A phenylalanine is the only aromatic residue at the largely helical site considered here, where it lies among aliphatic, polar and charged side chains. The target is an NHLP leader peptide family natural product from Acidobacteriota, and the binder is a nanobody, numbered sequentially rather than by an antibody convention. Every structure and binding outcome described below is computed, not measured.

Target sequence: MVSERAFNEILLEILKDPDLKVVFEGNPRGFLRQRGIVVPDDVELRVHEDTARLRHIVIPYLEGPPPATVEELEERLARSASFA

Starting binder: QVQLVESGGGSVQAGGSLRLSCAASGRTSGISILAWFRQAPGKERENVAVILTSDGSTYYAESVKGRFTISRDNAKNTVYLQMNSLKPEDTAVYYCAAYDRSVNPYPTLNNADYWGQGTQVTVSS

Co-folded model of the target and the binder:
């Protein structure tokens, strides 16, 4: 399980270095592994990059029934790992 | 302004090895990433391996990890791809690619600034 902060530290590294962004796009699993983050082999990783004119809206995967309220949704998202 | 020339392709039996070379010439000082891609018939071109010129860090596609090794000889401006334990699914045209931050400060994986003409690798079962 990867915390939001740990993932955001990696995003900051990528945002600061366009060459690392290219590397991450090509092999996100290996990039993460080198930084101590192991994603289960049965989880497929895809990298998508926003631009000023293109934004990706992510519909999260949540196990179980959909949350009944916005507050429940926010609580479940706050507990979710980015990858596992 | 940069020319990339691949060599070393050929036919080999499954389980065999090949070593590809890519000689870079021209104004190579701005190159920040050297990479190998491949394209099998009817498939999209995919990244195989990457090496950073800044610190020599390497990254590999999961399908080739542990079997392929990218390396660089700075004195000869040459990048290599050592391919071991070859499988029929490795059959493809292999391309060398280079990313030059002075040409494109906002690179994406599939938009390298320079590409070689490709070298065929055929792995028979």
């Amino acid at each position: 399980m990867v915390s939001e902060r740990a993932f955001n530290e990696i995003l900051l590294e990528i945002l600061k270095d366009p060459d690392l962004k290219v590397v991450f796009e090509g092999n996100p699993r290996g990039f993460l592994r080198q930084r101590g983050i192991v994603v289960p082999d049965d989880v497929e990783l895809r990298v998508h990059e926003d631009t000023a004119r293109l934004r990706h809206i992510v519909i999260p995967y949540l196990e179980g029934p959909p949350p009944a309220t916005v507050e429940e949704l926010e609580e479940r998202l706050a507990r979710s790992a980015s990858f596992a | 302004q940069v020319q990339l020339v691949e060599s070393g392709g050929g036919s080999v039996q499954a389980g065999g090895s090949l070593r590809l070379s890519c000689a870079a010439s021209g104004r190579t000082s701005g190159i920040s990433i050297l990479a190998w891609f491949r394209q099998a018939p009817g498939k999209e071109r995919e990244n195989v391996a990457v090496i950073l010129t800044s610190d020599g860090s390497t990254y590999y596609a999961e399908s080739v990890k542990g079997r392929f090794t990218i390396s660089r000889d700075n004195a000869k401006n040459t990048v290599y791809l050592q391919m071991n334990s070859l499988k029929p699914e490795d059959t493809a045209v292999y391309y060398c690619a280079a990313y030059d931050r002075s040409v494109n400060p906002y690179p994406t994986l599939n938009n390298a600034d320079y590409w070689g003409q490709g070298t065929q690798v055929t792995v028979s079962s």

Each mutant is made from the baseline, the best design so far. Substituted residues always belong to the binder, and the residues they contact to the target.

## Mutant 1

Ile33 to Met, in CDR1, is paired with Asp113 to Ala, in CDR3. Ile33 rests against target Asp19 and Val22, while Asp113 has no steady partner. The pair is predicted to strengthen the interaction, and this mutant becomes the baseline.

Met33 also reaches Val23, perhaps because it is longer and more flexible, while Ala113 makes no lasting contact. Binder Leu52 and Tyr59 gain contacts as Tyr99 and Pro107 lose some. Neither substitution can be credited alone.

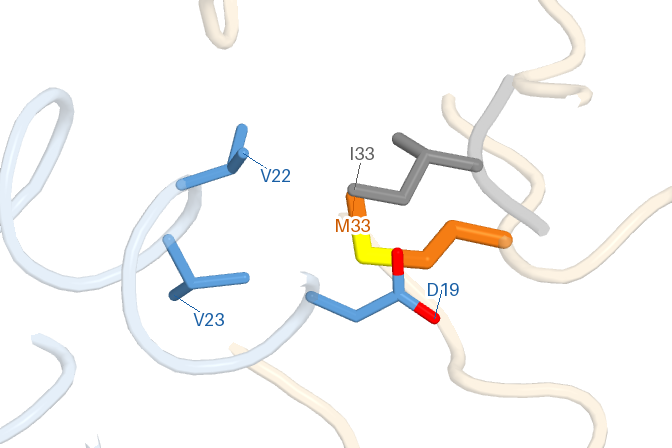
Ile33 to Met, with the old side chain gray, the new one orange, and target Asp19, Val22 and Val23 blue. Each close-up shows one of several predicted models, with close polar atoms joined by dashes; the description keeps to bonds found in a majority of the models.

## Mutant 2

Ser32 to Ile replaces a hydrogen-bond partner of Asp19, and Val50 to Glu a CDR2 residue that grazes Val23. The modelled complex appears far less stable than the baseline. No reliable pose emerges, possibly because isoleucine lacks the hydroxyl and glutamate brings charge to a nonpolar surface.

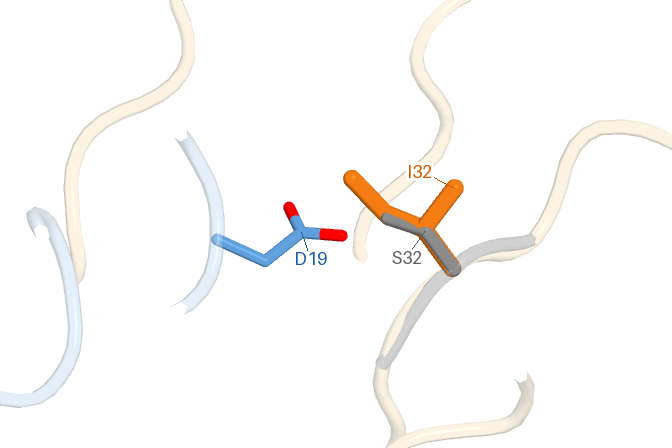
Ser32 to Ile, overlaid on the baseline pose beside target Asp19.

## Mutant 3

Ser32 to His accompanies Tyr59 to Arg. Ser32 bonds to Asp19, while Tyr59, in CDR2, lies against Leu20, Val23, Phe31 and Gln34 and hydrogen-bonds to Arg35. The predicted interface is much less stable. The binder cannot be placed confidently, but arginine probably suits this hydrophobic patch poorly, especially near Arg35.

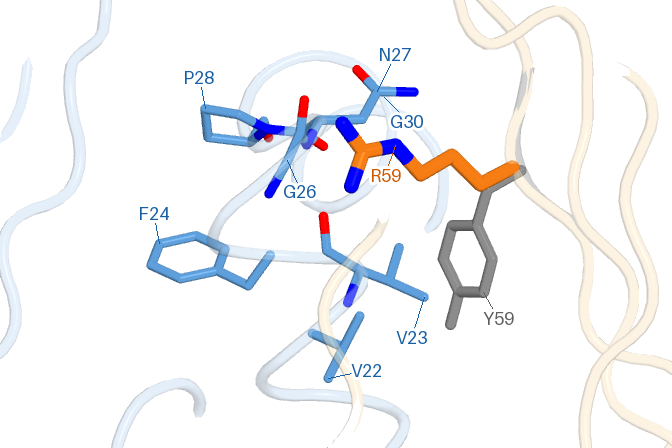
Tyr59 to Arg, overlaid on the baseline pose near target Val23, Gly26, Asn27 and Gly30.

## Mutant 4

Leu52 to Tyr alters a CDR2 contact with Leu20, and Leu109 to Thr a CDR3 contact with Val22 and Gly26. Together they are predicted to be highly detrimental to binding. The pose is uncertain; tyrosine may crowd the interface, while threonine offers less nonpolar surface.

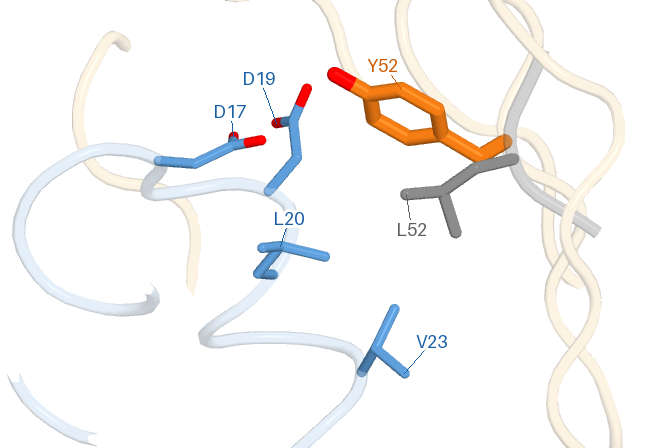
Leu52 to Tyr, with target Asp17, Asp19, Leu20 and Val23.

## Mutant 5

Ser32 to Asn and Leu109 to Gly change the residues that respectively bond to Asp19 and cover Val22 and Gly26. Computed association is strongly disfavored relative to the baseline. No dependable arrangement is found, and glycine may both remove packing and loosen the loop.

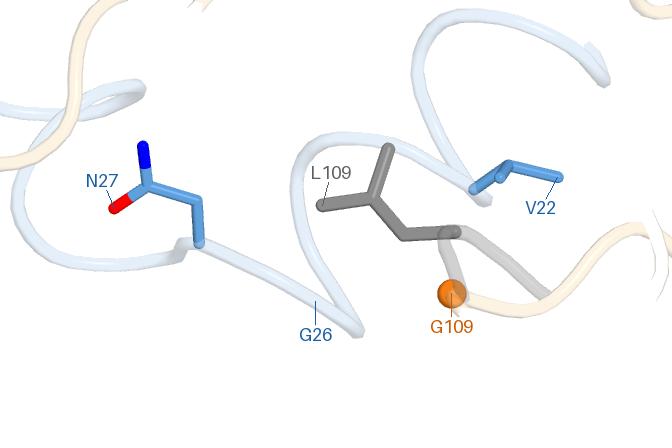
Leu109 to Gly, overlaid on the baseline pose beside target Val22, Gly26 and Asn27.

## Mutant 6

Arg101 to His and Thr108 to Phe both fall in CDR3. Arg101 leans on Pro18 and forms a salt bridge with Asp19, while Thr108 skims Val22. The substitutions make the predicted interaction much weaker.

His101 touches Pro18 and hydrogen-bonds to Asp19, and Phe108 only brushes Val22 and Glu25. Histidine is mostly uncharged, so the lost salt bridge is a likely cause.

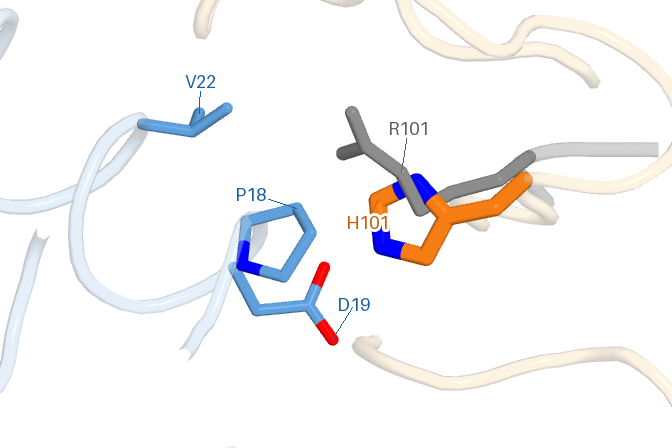
Arg101 to His, with target Pro18, Asp19 and Val22.

## Mutant 7

Thr58 to Leu changes a marginal contact with Gln34, and Tyr59 to Thr replaces the ring on the Phe31 patch. The computed complex appears far less stable than the baseline. Its geometry is unresolved, but threonine is probably too short to span the patch.

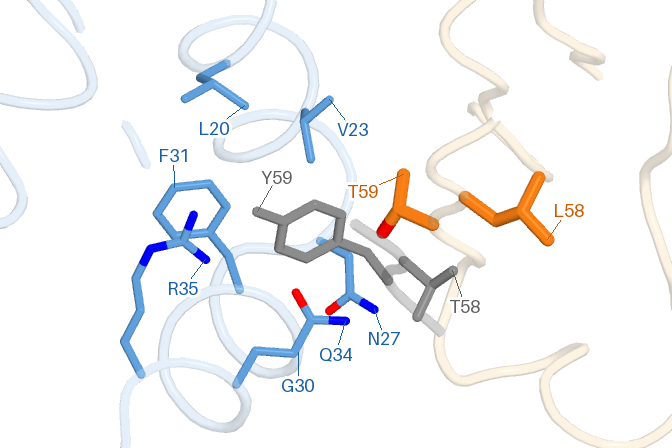
Thr58 to Leu and Tyr59 to Thr, with target Leu20, Val23, Phe31 and Gln34.

## Mutant 8

The reversion Met33 to Ile is combined with Pro107 to Tyr, in CDR3. Met33 contacts Asp19, Val22 and Val23, whereas Pro107 scarcely meets Val22. The resulting interface is expected to be much less stable.

Tyr107 hydrogen-bonds to Asp19 and sits against Val22, but Ile33 misses Val23 and binder Tyr59 loses Leu20. The lost packing may outweigh the gains.

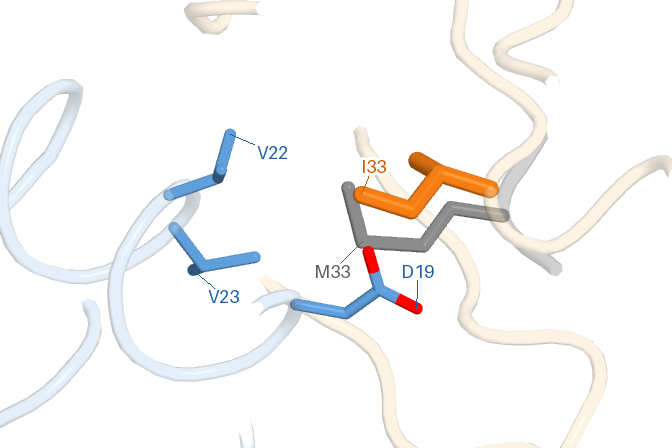
Met33 to Ile, with target Asp19, Val22 and Val23.

## Mutant 9

Thr58 to His and Tyr59 to Trp revisit the light contact with Gln34 and the ring against Phe31. The pair is predicted to be roughly neutral for binding and is not retained.

Trp59 covers the same residues as tyrosine and hydrogen-bonds to Gln34, with which His58 makes a backbone hydrogen bond. Binder Val50 gains packing while Met33 and Leu52 lose some. Another large aromatic ring thus seems able to serve here.

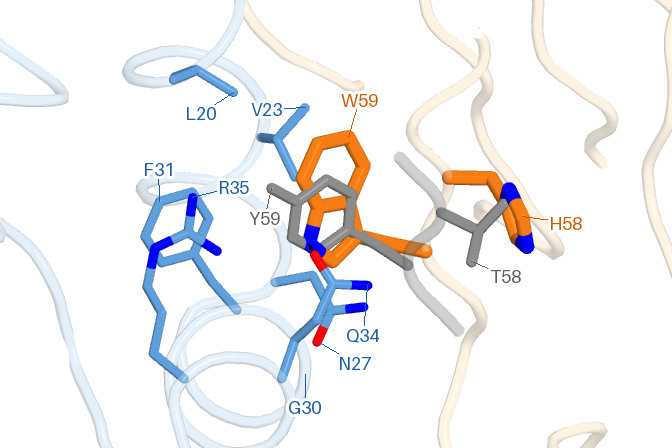
Thr58 to His and Tyr59 to Trp, with target Leu20, Val23, Phe31 and Gln34.

## Mutant 10

Arg101 to Tyr replaces the salt-bridge partner of Asp19, and Thr108 to Tyr a residue just touching Val22. Predicted association is heavily disfavored. Tyr101 contacts and hydrogen-bonds to both Pro18 and Asp19, while Tyr108 stays peripheral, suggesting that neutral hydrogen bonds do not replace the charge pair.

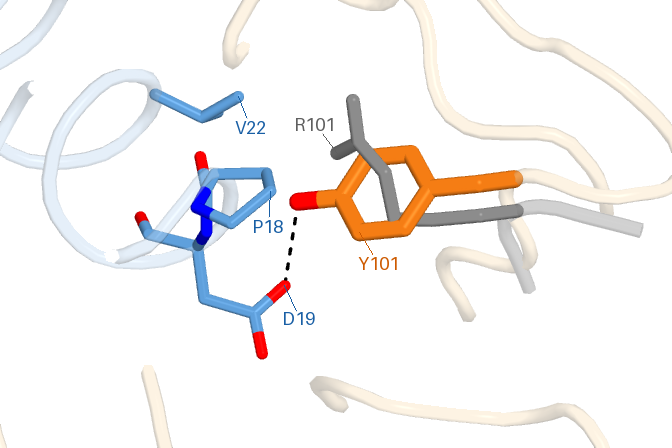
Arg101 to Tyr, with target Pro18, Asp19 and Val22.

## Mutant 11

Ser32 to Gln lengthens a partner of Asp19, and Tyr59 to Leu makes the residue on the Phe31 patch aliphatic. Relative to the baseline, the modelled interaction is much weaker.

Gln32 keeps the hydrogen bond, though binder Met33 loses Asp19. Leu59 meets Val23, Asn27, Gly30 and Phe31 but gives up Leu20, Gln34 and Arg35, probably for lack of tyrosine's reach and hydroxyl.

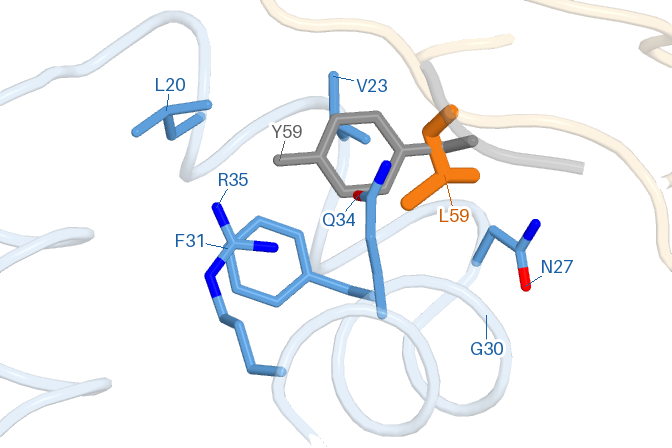
Tyr59 to Leu, with target Val23, Asn27, Gly30 and Phe31.

## Mutant 12

Arg101 to Phe alters the contact with Pro18 and Asp19, and Thr108 to Pro the faint one with Val22. The predicted complex appears far less stable than the baseline. No convincing pose results; phenylalanine cannot form a salt bridge, and proline may distort CDR3.

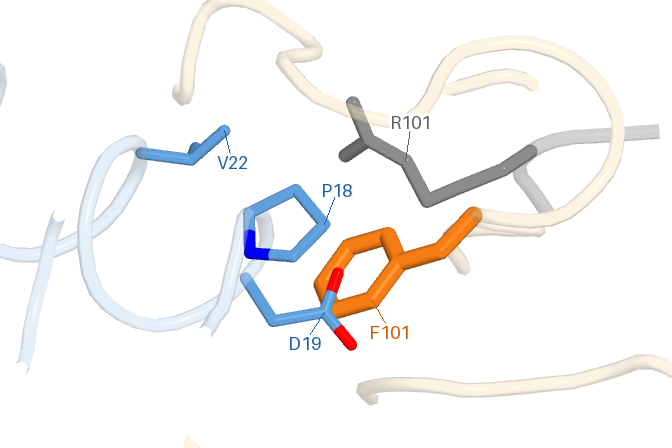
Arg101 to Phe, overlaid on the baseline pose beside target Pro18, Asp19 and Val22.

## Mutant 13

Val50 to Ile enlarges a residue that grazes Val23, while Tyr59 to Leu again replaces the ring against Phe31. The computed interface is plausibly less stable.

Ile50 now presses on Val23, and Leu59 makes the same contacts as in mutant 11. The milder penalty here could reflect either this added packing or the retention of Ser32.

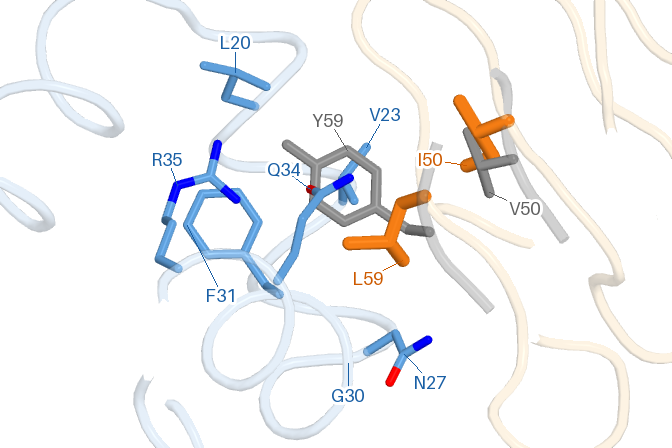
Val50 to Ile and Tyr59 to Leu, with target Val23, Asn27, Gly30 and Phe31.

## Mutant 14

Tyr106 to Lys and Pro107 to Met change CDR3 neighbors, the first without a steady partner and the second barely reaching Val22. They are predicted to benefit binding, and both enter the baseline.

Met107 settles against Val22, Lys106 makes no persistent contact, and binder Met33 loses Val23. Better cover of Val22 is a plausible reason, although the two substitutions are not separated.

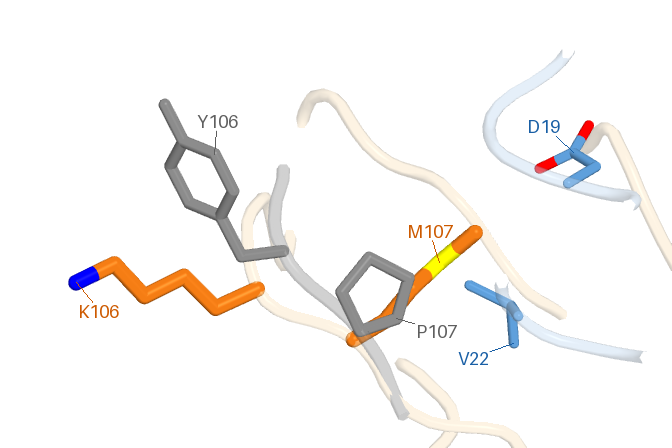
Tyr106 to Lys and Pro107 to Met, with target Asp19 and Val22.

## Mutant 15

Thr58 to Val changes the slight contact with Gln34, and Met107 to Tyr the packing against Val22. Predicted association is on par with the baseline, which stands.

Val58 remains marginal, while Tyr107 covers Val22 and hydrogen-bonds to Asp19. Its apparent tolerance suggests that the reversion to Ile33 harms mutant 8, although the backgrounds differ.

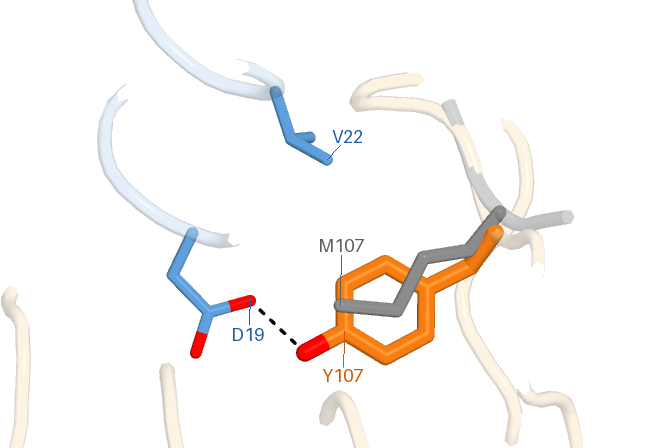
Met107 to Tyr, with target Asp19 and Val22.

## Mutant 16

Met33 to Leu alters the contact with Asp19 and Val22, and Tyr59 to Arg that with the Phe31 patch. The pair makes the predicted interaction much weaker. As in mutant 3, no trustworthy pose is obtained, which casts suspicion on the shared Arg59.

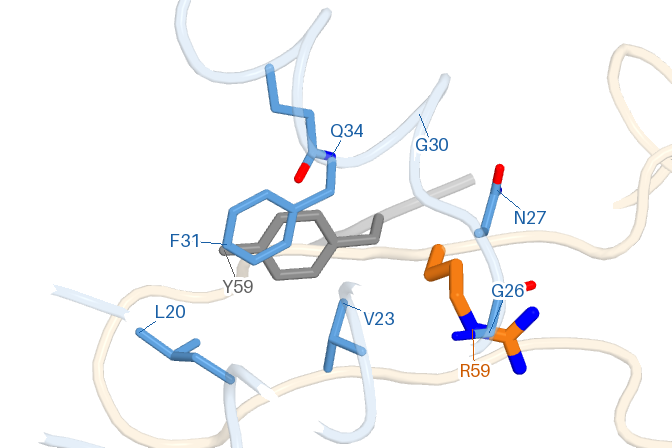
Tyr59 to Arg, with target Leu20, Val23, Phe31 and Gln34.

## What the target favors

The best design is mutant 14, carrying Ile33 to Met, Tyr106 to Lys, Pro107 to Met and Asp113 to Ala. It is predicted to bind far better than the starting binder, with an interface modelled at moderate confidence.

Final binder: QVQLVESGGGSVQAGGSLRLSCAASGRTSGISMLAWFRQAPGKERENVAVILTSDGSTYYAESVKGRFTISRDNAKNTVYLQMNSLKPEDTAVYYCAAYDRSVNPKMTLNNAAYWGQGTQVTVSS

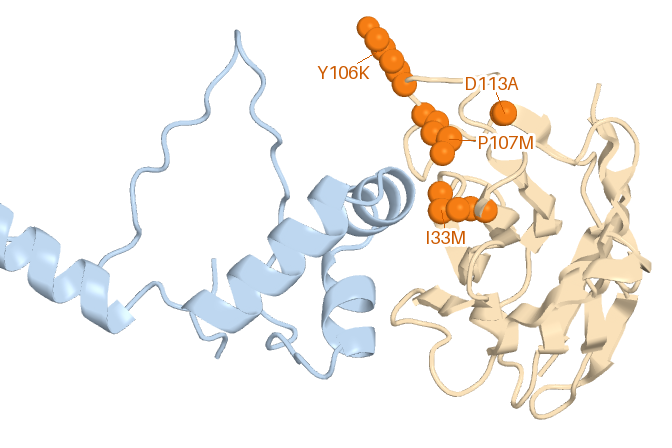
The final complex, with the target pale blue, the binder pale orange and the substituted side chains as orange spheres.

The predictions favor a large aromatic residue, tyrosine or tryptophan, at binder position 59 to span target Leu20, Val23, Phe31 and Gln34. Around target Asp19 they favor the positive charge of Arg101 and the small hydroxyl side chain of Ser32. Hydrophobic cover comes from Met33 and methionine or tyrosine at 107 over Val22, Leu52 over Leu20, and Leu109 over Gly26. The binder framework, never varied, adds a backbone hydrogen bond between Tyr60 and target Asn27 and a salt bridge between Glu62 and target Arg33.

Because substitutions come in pairs, these preferences remain inferences. On that basis, the predictions argue against charged or smaller nonaromatic residues at 59, neutral rings at 101, bulkier residues at 32 and shorter ones at 109.